# Editing a minibinder against archaemetzincin

The target was archaemetzincin from Thermoproteota.

Target sequence: MLILVVPIENPPLKVLKYLEYELPRRLPGTSVEVVKKVLDLPSSVYNPHRLQYDSDAVLEFLKGVELSRRGFRILGVADVDAYSDQLNFVFGQAEIYGRYAVIYLQRLRPEFYGLVANENLFLERALKESMHELGHTFGLLHCTNKYCVMHFSNSIFDTDVKLPKFCTRCLRTLLTYFTRFRSGKAPLY

Starting binder: QEEEDEEVVEVLGLSPEFIKSLTPRQRRILHRNAKASRKAQESGISLHGMFSDEDAEEMAEAVMAQ

Computed backbone of the complex, before any changes:
Amino acid sequence: MLILVVPIENPPLKVLKYLEYELPRRLPGTSVEVVKKVLDLPSSVYNPHRLQYDSDAVLEFLKGVELSRRGFRILGVADVDAYSDQLNFVFGQAEIYGRYAVIYLQRLRPEFYGLVANENLFLERALKESMHELGHTFGLLHCTNKYCVMHFSNSIFDTDVKLPKFCTRCLRTLLTYFTRFRSGKAPLY
Amino acid sequence: QEEEDEEVVEVLGLSPEFIKSLTPRQRRILHRNAKASRKAQESGISLHGMFSDEDAEEMAEAVMAQ
């Protein structure tokens, strides 16, 4: 099961390589490919008054890209800040039981919060958010276990508390879905 | 209020015990977010974010108090 990581707005190579290495280890039975082409977002999805991108429009843009049609799952990794409808910001957005998810890197950096740069913290946050959004594409819901990657983040602090792993319950659900998909019994988005 | 708390549990996956520990302001933040998240879920979308940076800071305090 191939997951395409699609770079959007020139994300750091270290993030892309980290996700390529770590995601298949956290999602058993998957392979991960970072797409070589880096996508640029059209100006029509940017809100200059907010200095942010409209995540609903970013997700629709990603769904329209020809090269994304060959992946089992598509994860956009965008080095921008984004909002969605009434939410002033989103860390990410996903189709539930769908093919498409996106994460936004700007708020994952310690620098965004006025703190000293920390590459390991930034990479771990990107991994956690990627796993969270991909989990939704596999039909996982939010988890009450605050150490599970599927736990809802009310702030970046929640993201730092949870681990880059699915809890036993969420992992079991995920693996059951993968087994059903391989046998043709899982719902196709 | 009880129906709104149930929506927070169902949509955001937050425990009833955590919700019970919240201030009225913190609870309203979660009710608003749960409503927006449910609307998105009706269109097959999950949103992972907050209505404002101030709301996110307020909720960080609630999480730390656990």
């Amino acid at each position: 099961m191939l997951i395409l990581v699609v770079p959007i707005e020139n994300p750091p190579l270290k993030v892309l390589k980290y996700l390529e290495y770590e995601l298949p280890r956290r999602l058993p039975g998957t392979s991960v490919e970072v797409v070589k082409k880096v996508l640029d977002l059209p100006s029509s999805v940017y809100n200059p008054h907010r200095l942010q991108y409209d995540s609903d429009a970013v997700l629709e843009f990603l769904k329209g890209v020809e090269l994304s049609r060959r992946g089992f799952r598509i994860l956009g990794v965008a080095d921008v800040d984004a909002y969605s409808d009434q939410l002033n910001f989103v860390f990410g957005q996903a189709e539930i039981y769908g093919r498409y998810a996106v994460i936004y890197l700007q708020r994952l950096r310690p620098e965004f919060y006025g703190l000293v740069a920390n590459e390991n913290l930034f990479l771990e946050r990107a991994l956690k958010e990627s796993m969270h959004e991909l989990g939704h594409t596999f039909g996982l819901l939010h988890c009450t276990n605050k150490y599970c990657v599927m736990h809802f983040s009310n702030s970046i602090f929640d993201t730092d508390v949870k681990l880059p792993k699915f809890c036993t319950r969420c992992l079991r659900t995920l693996l059951t879905y993968f087994t059903r998909f391989r046998s043709g019994k899982a719902p196709l988005y | 209020q009880e129906e709104e708390d149930e929506e927070v549990v169902e949509v955001l996956g937050l425990s009833p015990e955590f919700i019970k520990s919240l201030t009225p302001r913190q609870r309203r933040i979660l009710h608003r977010n749960a409503k927006a998240s449910r609307k998105a879920q009706e269109s097959g979308i999950s949103l992972h974010g907050m209505f404002s940076d101030e709301d996110a800071e307020e909720m960080a305090e609630a999480v730390m108090a656990q």

All structures and binding outcomes here were computational predictions, and none was measured.

## p.Gly13Tyr

The binder's Gly13, in a loop, grazed the target's His142, Cys143 and Thr144. With tyrosine there, predicted binding was reduced, and the starting design remained the reference. The ring lay against those same residues more fully, so added contact alone was not enough. Losing glycine's flexibility or accommodating the ring may have carried a cost.

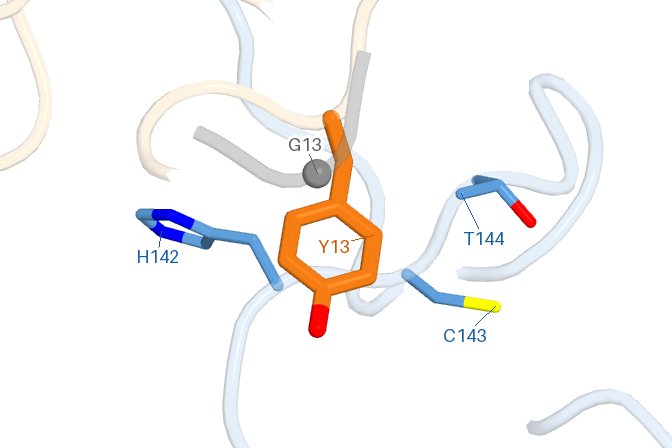
The p.Gly13Tyr edit beside target His142, Cys143 and Thr144, with the old side chain gray, the new one orange and target residues blue. Throughout, dashed lines are the polar contacts of just the one model drawn; some don't hold up in repeat predictions, and the text doesn't count them.

## p.Asn33Ile/p.Ala56Thr

In the binder's third helix, Asn33 brushed target Leu87 and Phe152, while Ala56 in the fourth helix rested against target Phe89 and Ser155. The variant ranked far worse and was dropped. It could not be placed reliably on the target. Both new side chains branch close to the backbone, which can be awkward in helices, but neither edit could be blamed individually.

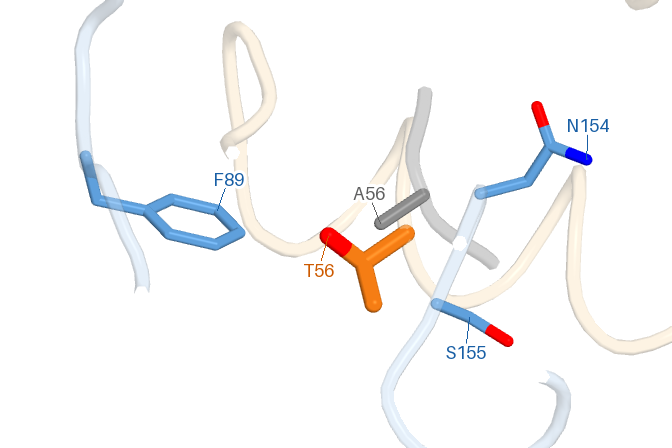
The p.Ala56Thr edit near target Phe89, Asn154 and Ser155.

## p.Ser37Asn/p.Ile45Gln

Binder Ser37, in the third helix, had no consistent target contact, and Ile45, on the binder's strand, lay against target Gln93 and Glu95. Predicted binding improved, making this variant the reference. Asn37 lightly touched target Phe152, and Gln45 hydrogen-bonded to Gln93. An amide plausibly suited that polar patch better than a hydrocarbon, although the two edits were not separated.

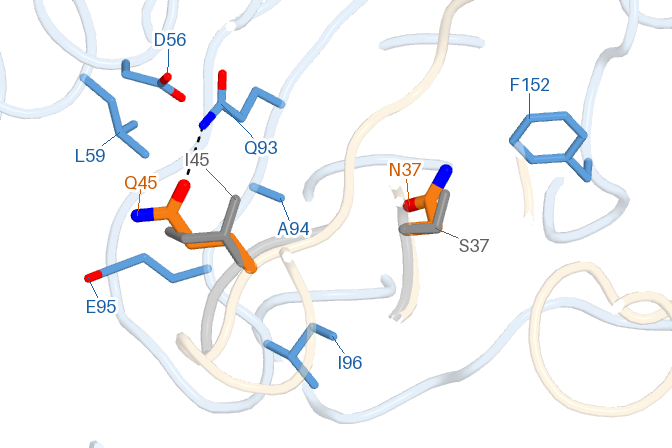
The p.Ser37Asn/p.Ile45Gln edits with target Gln93, Glu95 and Phe152.

## p.Gly49Trp

Gly49 on the binder's strand skimmed target Leu87, Phe89, Val90, Phe91 and Phe152. Tryptophan made the design much less likely to bind, by the model, and was discarded. No dependable bound arrangement emerged. The strand probably ran too close to the target here to admit a large side chain.

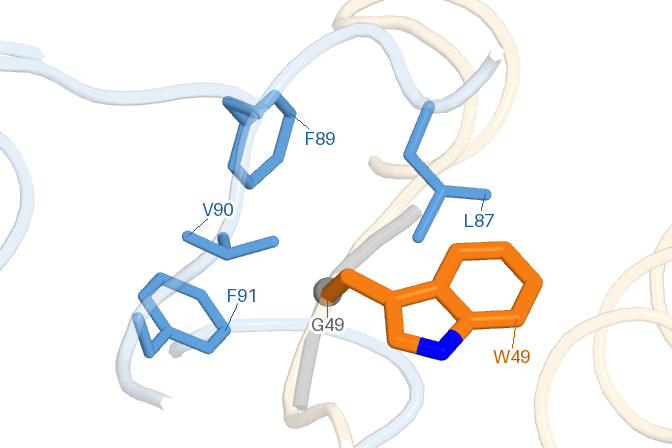
The p.Gly49Trp edit among target Leu87, Phe89, Val90 and Phe91.

## p.Asn33Trp

In the reference, the binder's helical Asn33 sat against target Phe152. Substituting tryptophan was computed to be strongly unfavorable, so asparagine stayed. The binder's placement again became uncertain. Together with the earlier isoleucine variant, this suggested that the site poorly tolerated bulkier hydrophobic residues, though only tryptophan was tried alone.

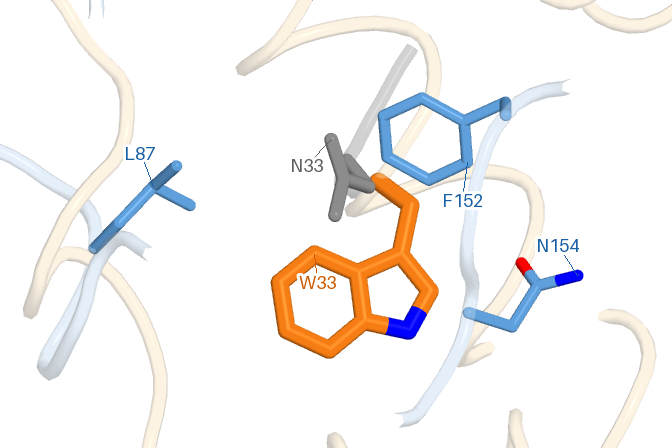
The p.Asn33Trp edit, overlaid on the earlier design's pose, near target Leu87, Phe152 and Asn154.

## p.Leu47Phe

Leu47 projected from the binder's strand onto target Ser84, Leu87 and Gln93. Phenylalanine was predicted to diminish binding sharply and was not kept. It retained those neighbors and also reached target Asp56 and Val90. The rigid ring may have crowded a space that fitted leucine, while bringing a nonpolar surface up against a charged group.

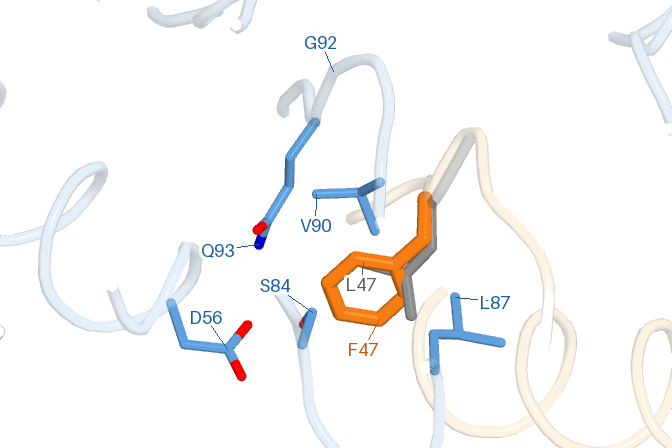
The p.Leu47Phe edit amid target Asp56, Ser84, Leu87, Val90 and Gln93.

## p.Gly44Val

Binder Gly44, in the loop just before the strand, formed a main-chain hydrogen bond with target Ile96. The valine variant ranked much worse, leaving the reference in place. The model found no convincing complex. Glycine can adopt backbone angles that valine resists, and the approach to the strand may have required them.

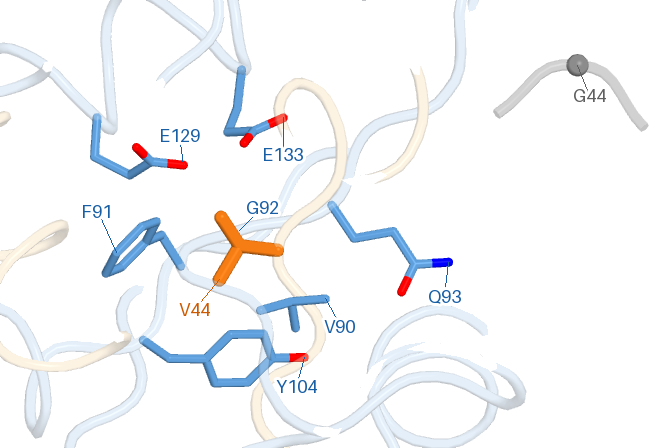
The p.Gly44Val edit, overlaid on the earlier design's pose, with target Phe91, Gly92 and Gln93 among the residues drawn.

## p.Gln45Lys/p.Ala60Ile

The binder's Gln45 hydrogen-bonded to target Gln93, and Ala60 in the fourth helix only just reached target Ser155 and Phe157. Predicted binding was essentially unchanged, and neither edit was adopted. Lys45 gave up the hydrogen bond and leaned on target Leu59, while Ile60 met Ser155 and Phe157 more closely. A loss might have offset a gain, or both edits might have been neutral.

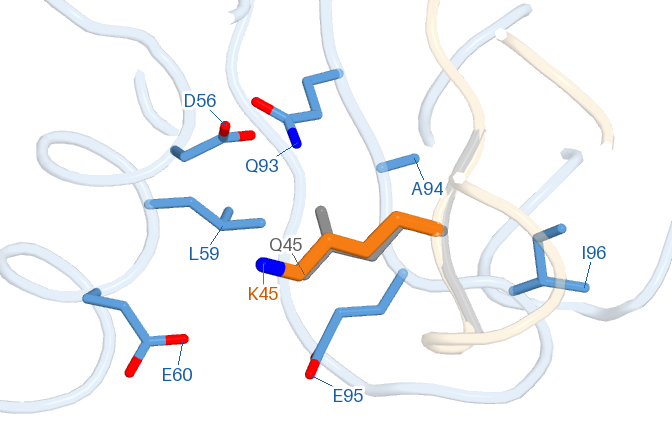
The p.Gln45Lys edit near target Leu59, Gln93 and Glu95.

## p.Phe51Gln

Just past the binder's strand, Phe51 lay against target Gln86 and Leu87 and shared a hydrogen bond involving backbone with Asn88. The glutamine variant ranked about level with the reference, which was retained. Gln51 kept the Leu87 contact and the hydrogen bond, while binder Lys39 now touched Gln86. The aromatic ring therefore seemed dispensable.

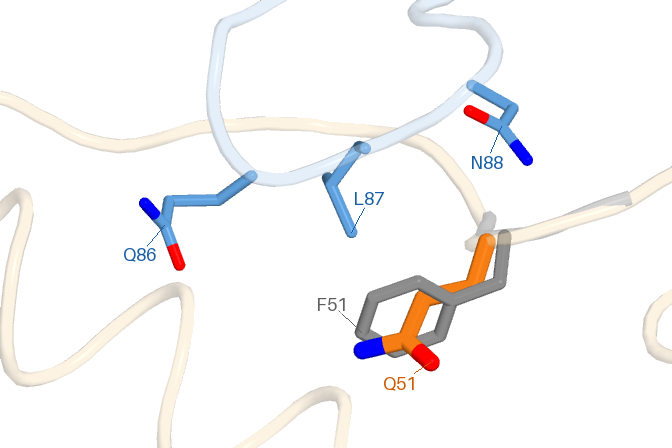
The p.Phe51Gln edit beside target Gln86, Leu87 and Asn88.

## p.Gln41Val/p.Gly49Val

Gln41 in the binder's third helix rested on target Ile96, and the strand's Gly49 lay lightly against Phe152 and the target stretch from Leu87 to Phe91. The pair was predicted to diminish binding severely and was rejected. No trustworthy pose remained. Crowding at binder position 49 would agree with the tryptophan result, but p.Gln41Val could also have contributed.

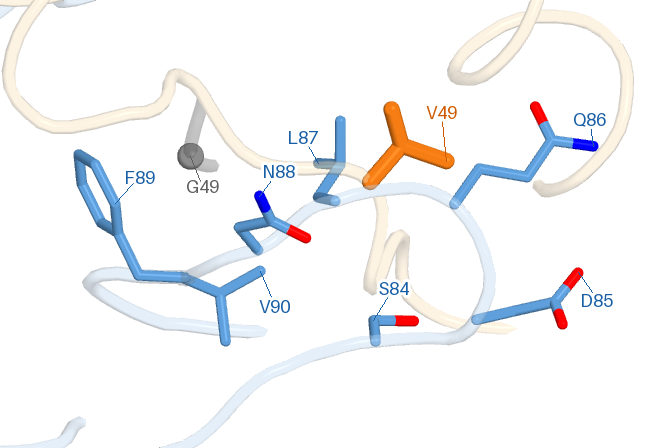
The p.Gly49Val edit, overlaid on the earlier design's pose, near target Leu87, Asn88, Phe89 and Val90.

## p.Leu14Gln

The binder's loop residue Leu14 made glancing contact with target His151 and Asn154. Glutamine was computed to be favorable, and this variant became the reference. Gln14 brushed the same residues, plus target Thr144 and Phe152. Such light contacts did not clearly explain the gain, though a polar side chain may have suited this largely polar edge.

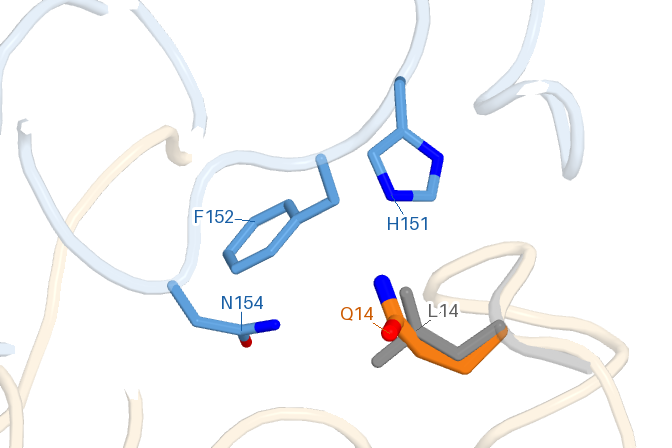
The p.Leu14Gln edit near target His151, Phe152 and Asn154.

## p.Phe51Thr

Binder Phe51 now touched target Leu87 and retained its hydrogen bond to Asn88. With threonine, the design was more likely to bind, by the model, and took over as the reference. Thr51 lost the Leu87 contact but added backbone-to-backbone bonding with Asn88, and binder Gln45 settled against target Glu95. Threonine favors extended backbones and may have prolonged the strand pairing. Polarity alone seemed insufficient, since glutamine had brought no gain.

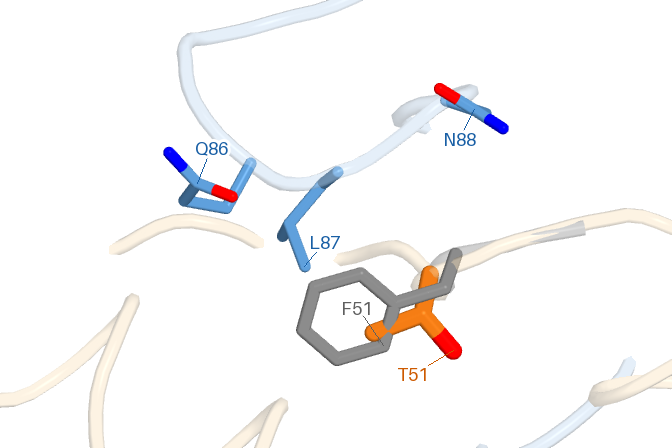
The p.Phe51Thr edit beside target Gln86, Leu87 and Asn88.

## p.Leu47Asn

The binder's Leu47 still nestled against target Ser84, Leu87 and Gln93. Asparagine ranked worse, so leucine was kept. Asn47 hydrogen-bonded to Ser84 and Gln93 and stayed against Leu87, but binder Gln45 lost its contact with target Glu95. The new bonds may not have repaid the cost of stripping water from an amide. With phenylalanine also unfavorable, both leucine's size and its nonpolar character appeared to matter.

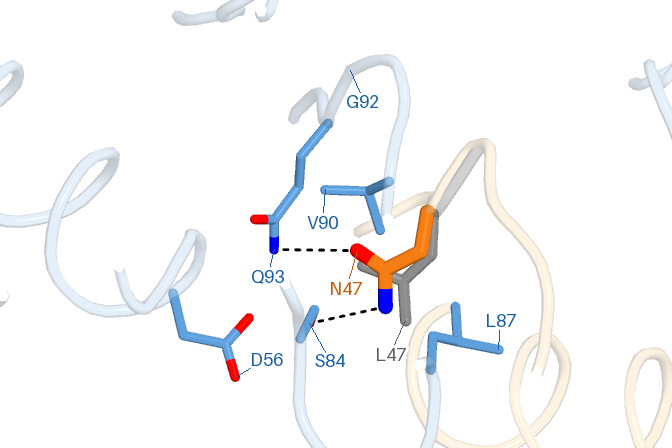
The p.Leu47Asn edit amid target Ser84, Leu87 and Gln93.

## p.Gly13Ile/p.Val63Ala

Binder Gly13 skirted target His142, Cys143 and Thr144, while Val63 in the fourth helix pressed against target Phe157 and Asp158. Predicted binding hardly moved, and the reference stood. Ile13 met target Leu141 and His142, and Ala63 kept only Phe157. A backbone hydrogen bond to His142 shifted from binder Val11 to Leu12, and binder Gln41 left target Ile96. These changes may have balanced out, and position 13 apparently did not strictly require glycine.

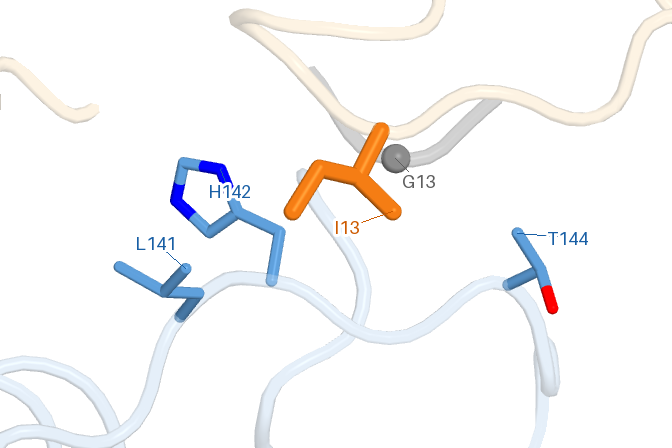
The p.Gly13Ile edit near target Leu141, His142 and Thr144.

## p.Gly44Met/p.His48Asn

Binder Gly44 bonded through its backbone to target Ile96. His48, mid-strand, paired with the target's backbone at Phe91 and Gly92, hydrogen-bonded to Glu129 and the Ser153 backbone, and lay against His132 and Phe152. Predicted binding was greatly reduced, and the edits were set aside. The model could not dock the variant with confidence. The shorter asparagine might not have spanned histidine's partners, but replacing Gly44 had already proved very unfavorable with valine, so His48's own importance remained unresolved.

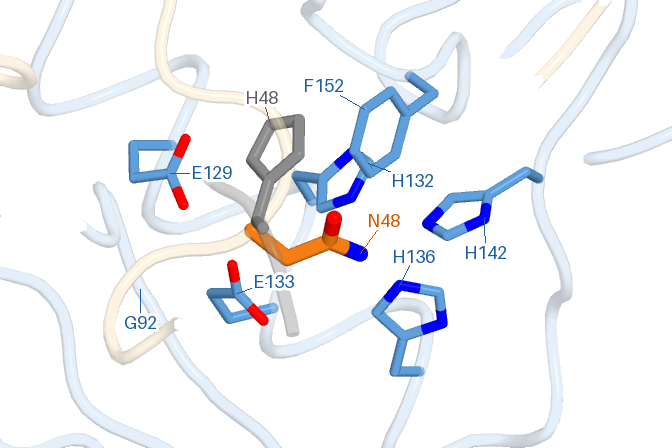
The p.His48Asn edit, overlaid on the earlier design's pose, near target Glu129, His132, His136 and Phe152.

## The resulting design

The best design carried p.Leu14Gln/p.Ser37Asn/p.Ile45Gln/p.Phe51Thr. It ranked far better than the start, with a confidently predicted interface.

Its sequence: QEEEDEEVVEVLGQSPEFIKSLTPRQRRILHRNAKANRKAQESGQSLHGMTSDEDAEEMAEAVMAQ

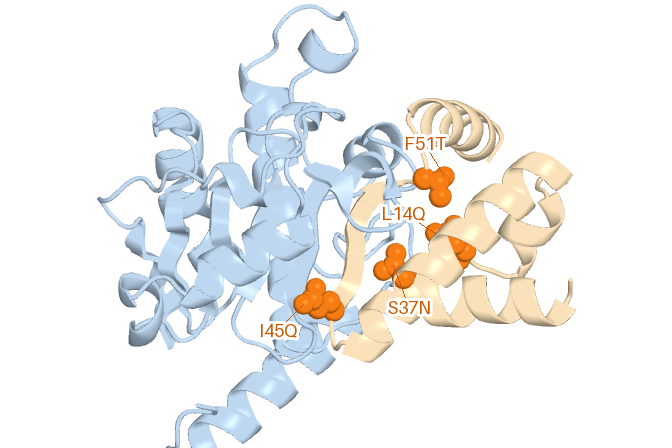
The final complex, with the target pale blue, the binder pale orange and side chains that differ from the start as orange spheres.

## What this target wants from a binder

The predictions favored an extended binder segment, residues 44 to 51, pairing its backbone with the target between Asn88 and Ile96. Within that segment, they favored glycine at 44 and 49, a medium-sized aliphatic leucine at 47, and threonine at 51. Glutamine at 45 offered a hydrogen bond to target Gln93, though its benefit was seen only alongside Asn37. Binder Ser46 bonded to target His136, and His48 reached Glu129, His132 and Phe152, but neither was tested alone.

Around the strand, the predictions favored the binder's compact Asn33 against target Phe152 and polar Gln14 at the edge. The modelled interface also included untested salt bridges from binder Lys39 to target Asp85 and from binder Asp53 to target Arg107. Binder Met50, Ala56, Val63 and Met64 supplied a nonpolar surface for target Phe89 and Phe157.

The predictions argued against replacing Gly44 or Gly49, placing aromatic rings at binder positions 13, 33 or 47, and putting asparagine at 47. Extra contacts often failed to improve predicted binding, and fitting the available space while preserving backbone pairing appeared to matter more.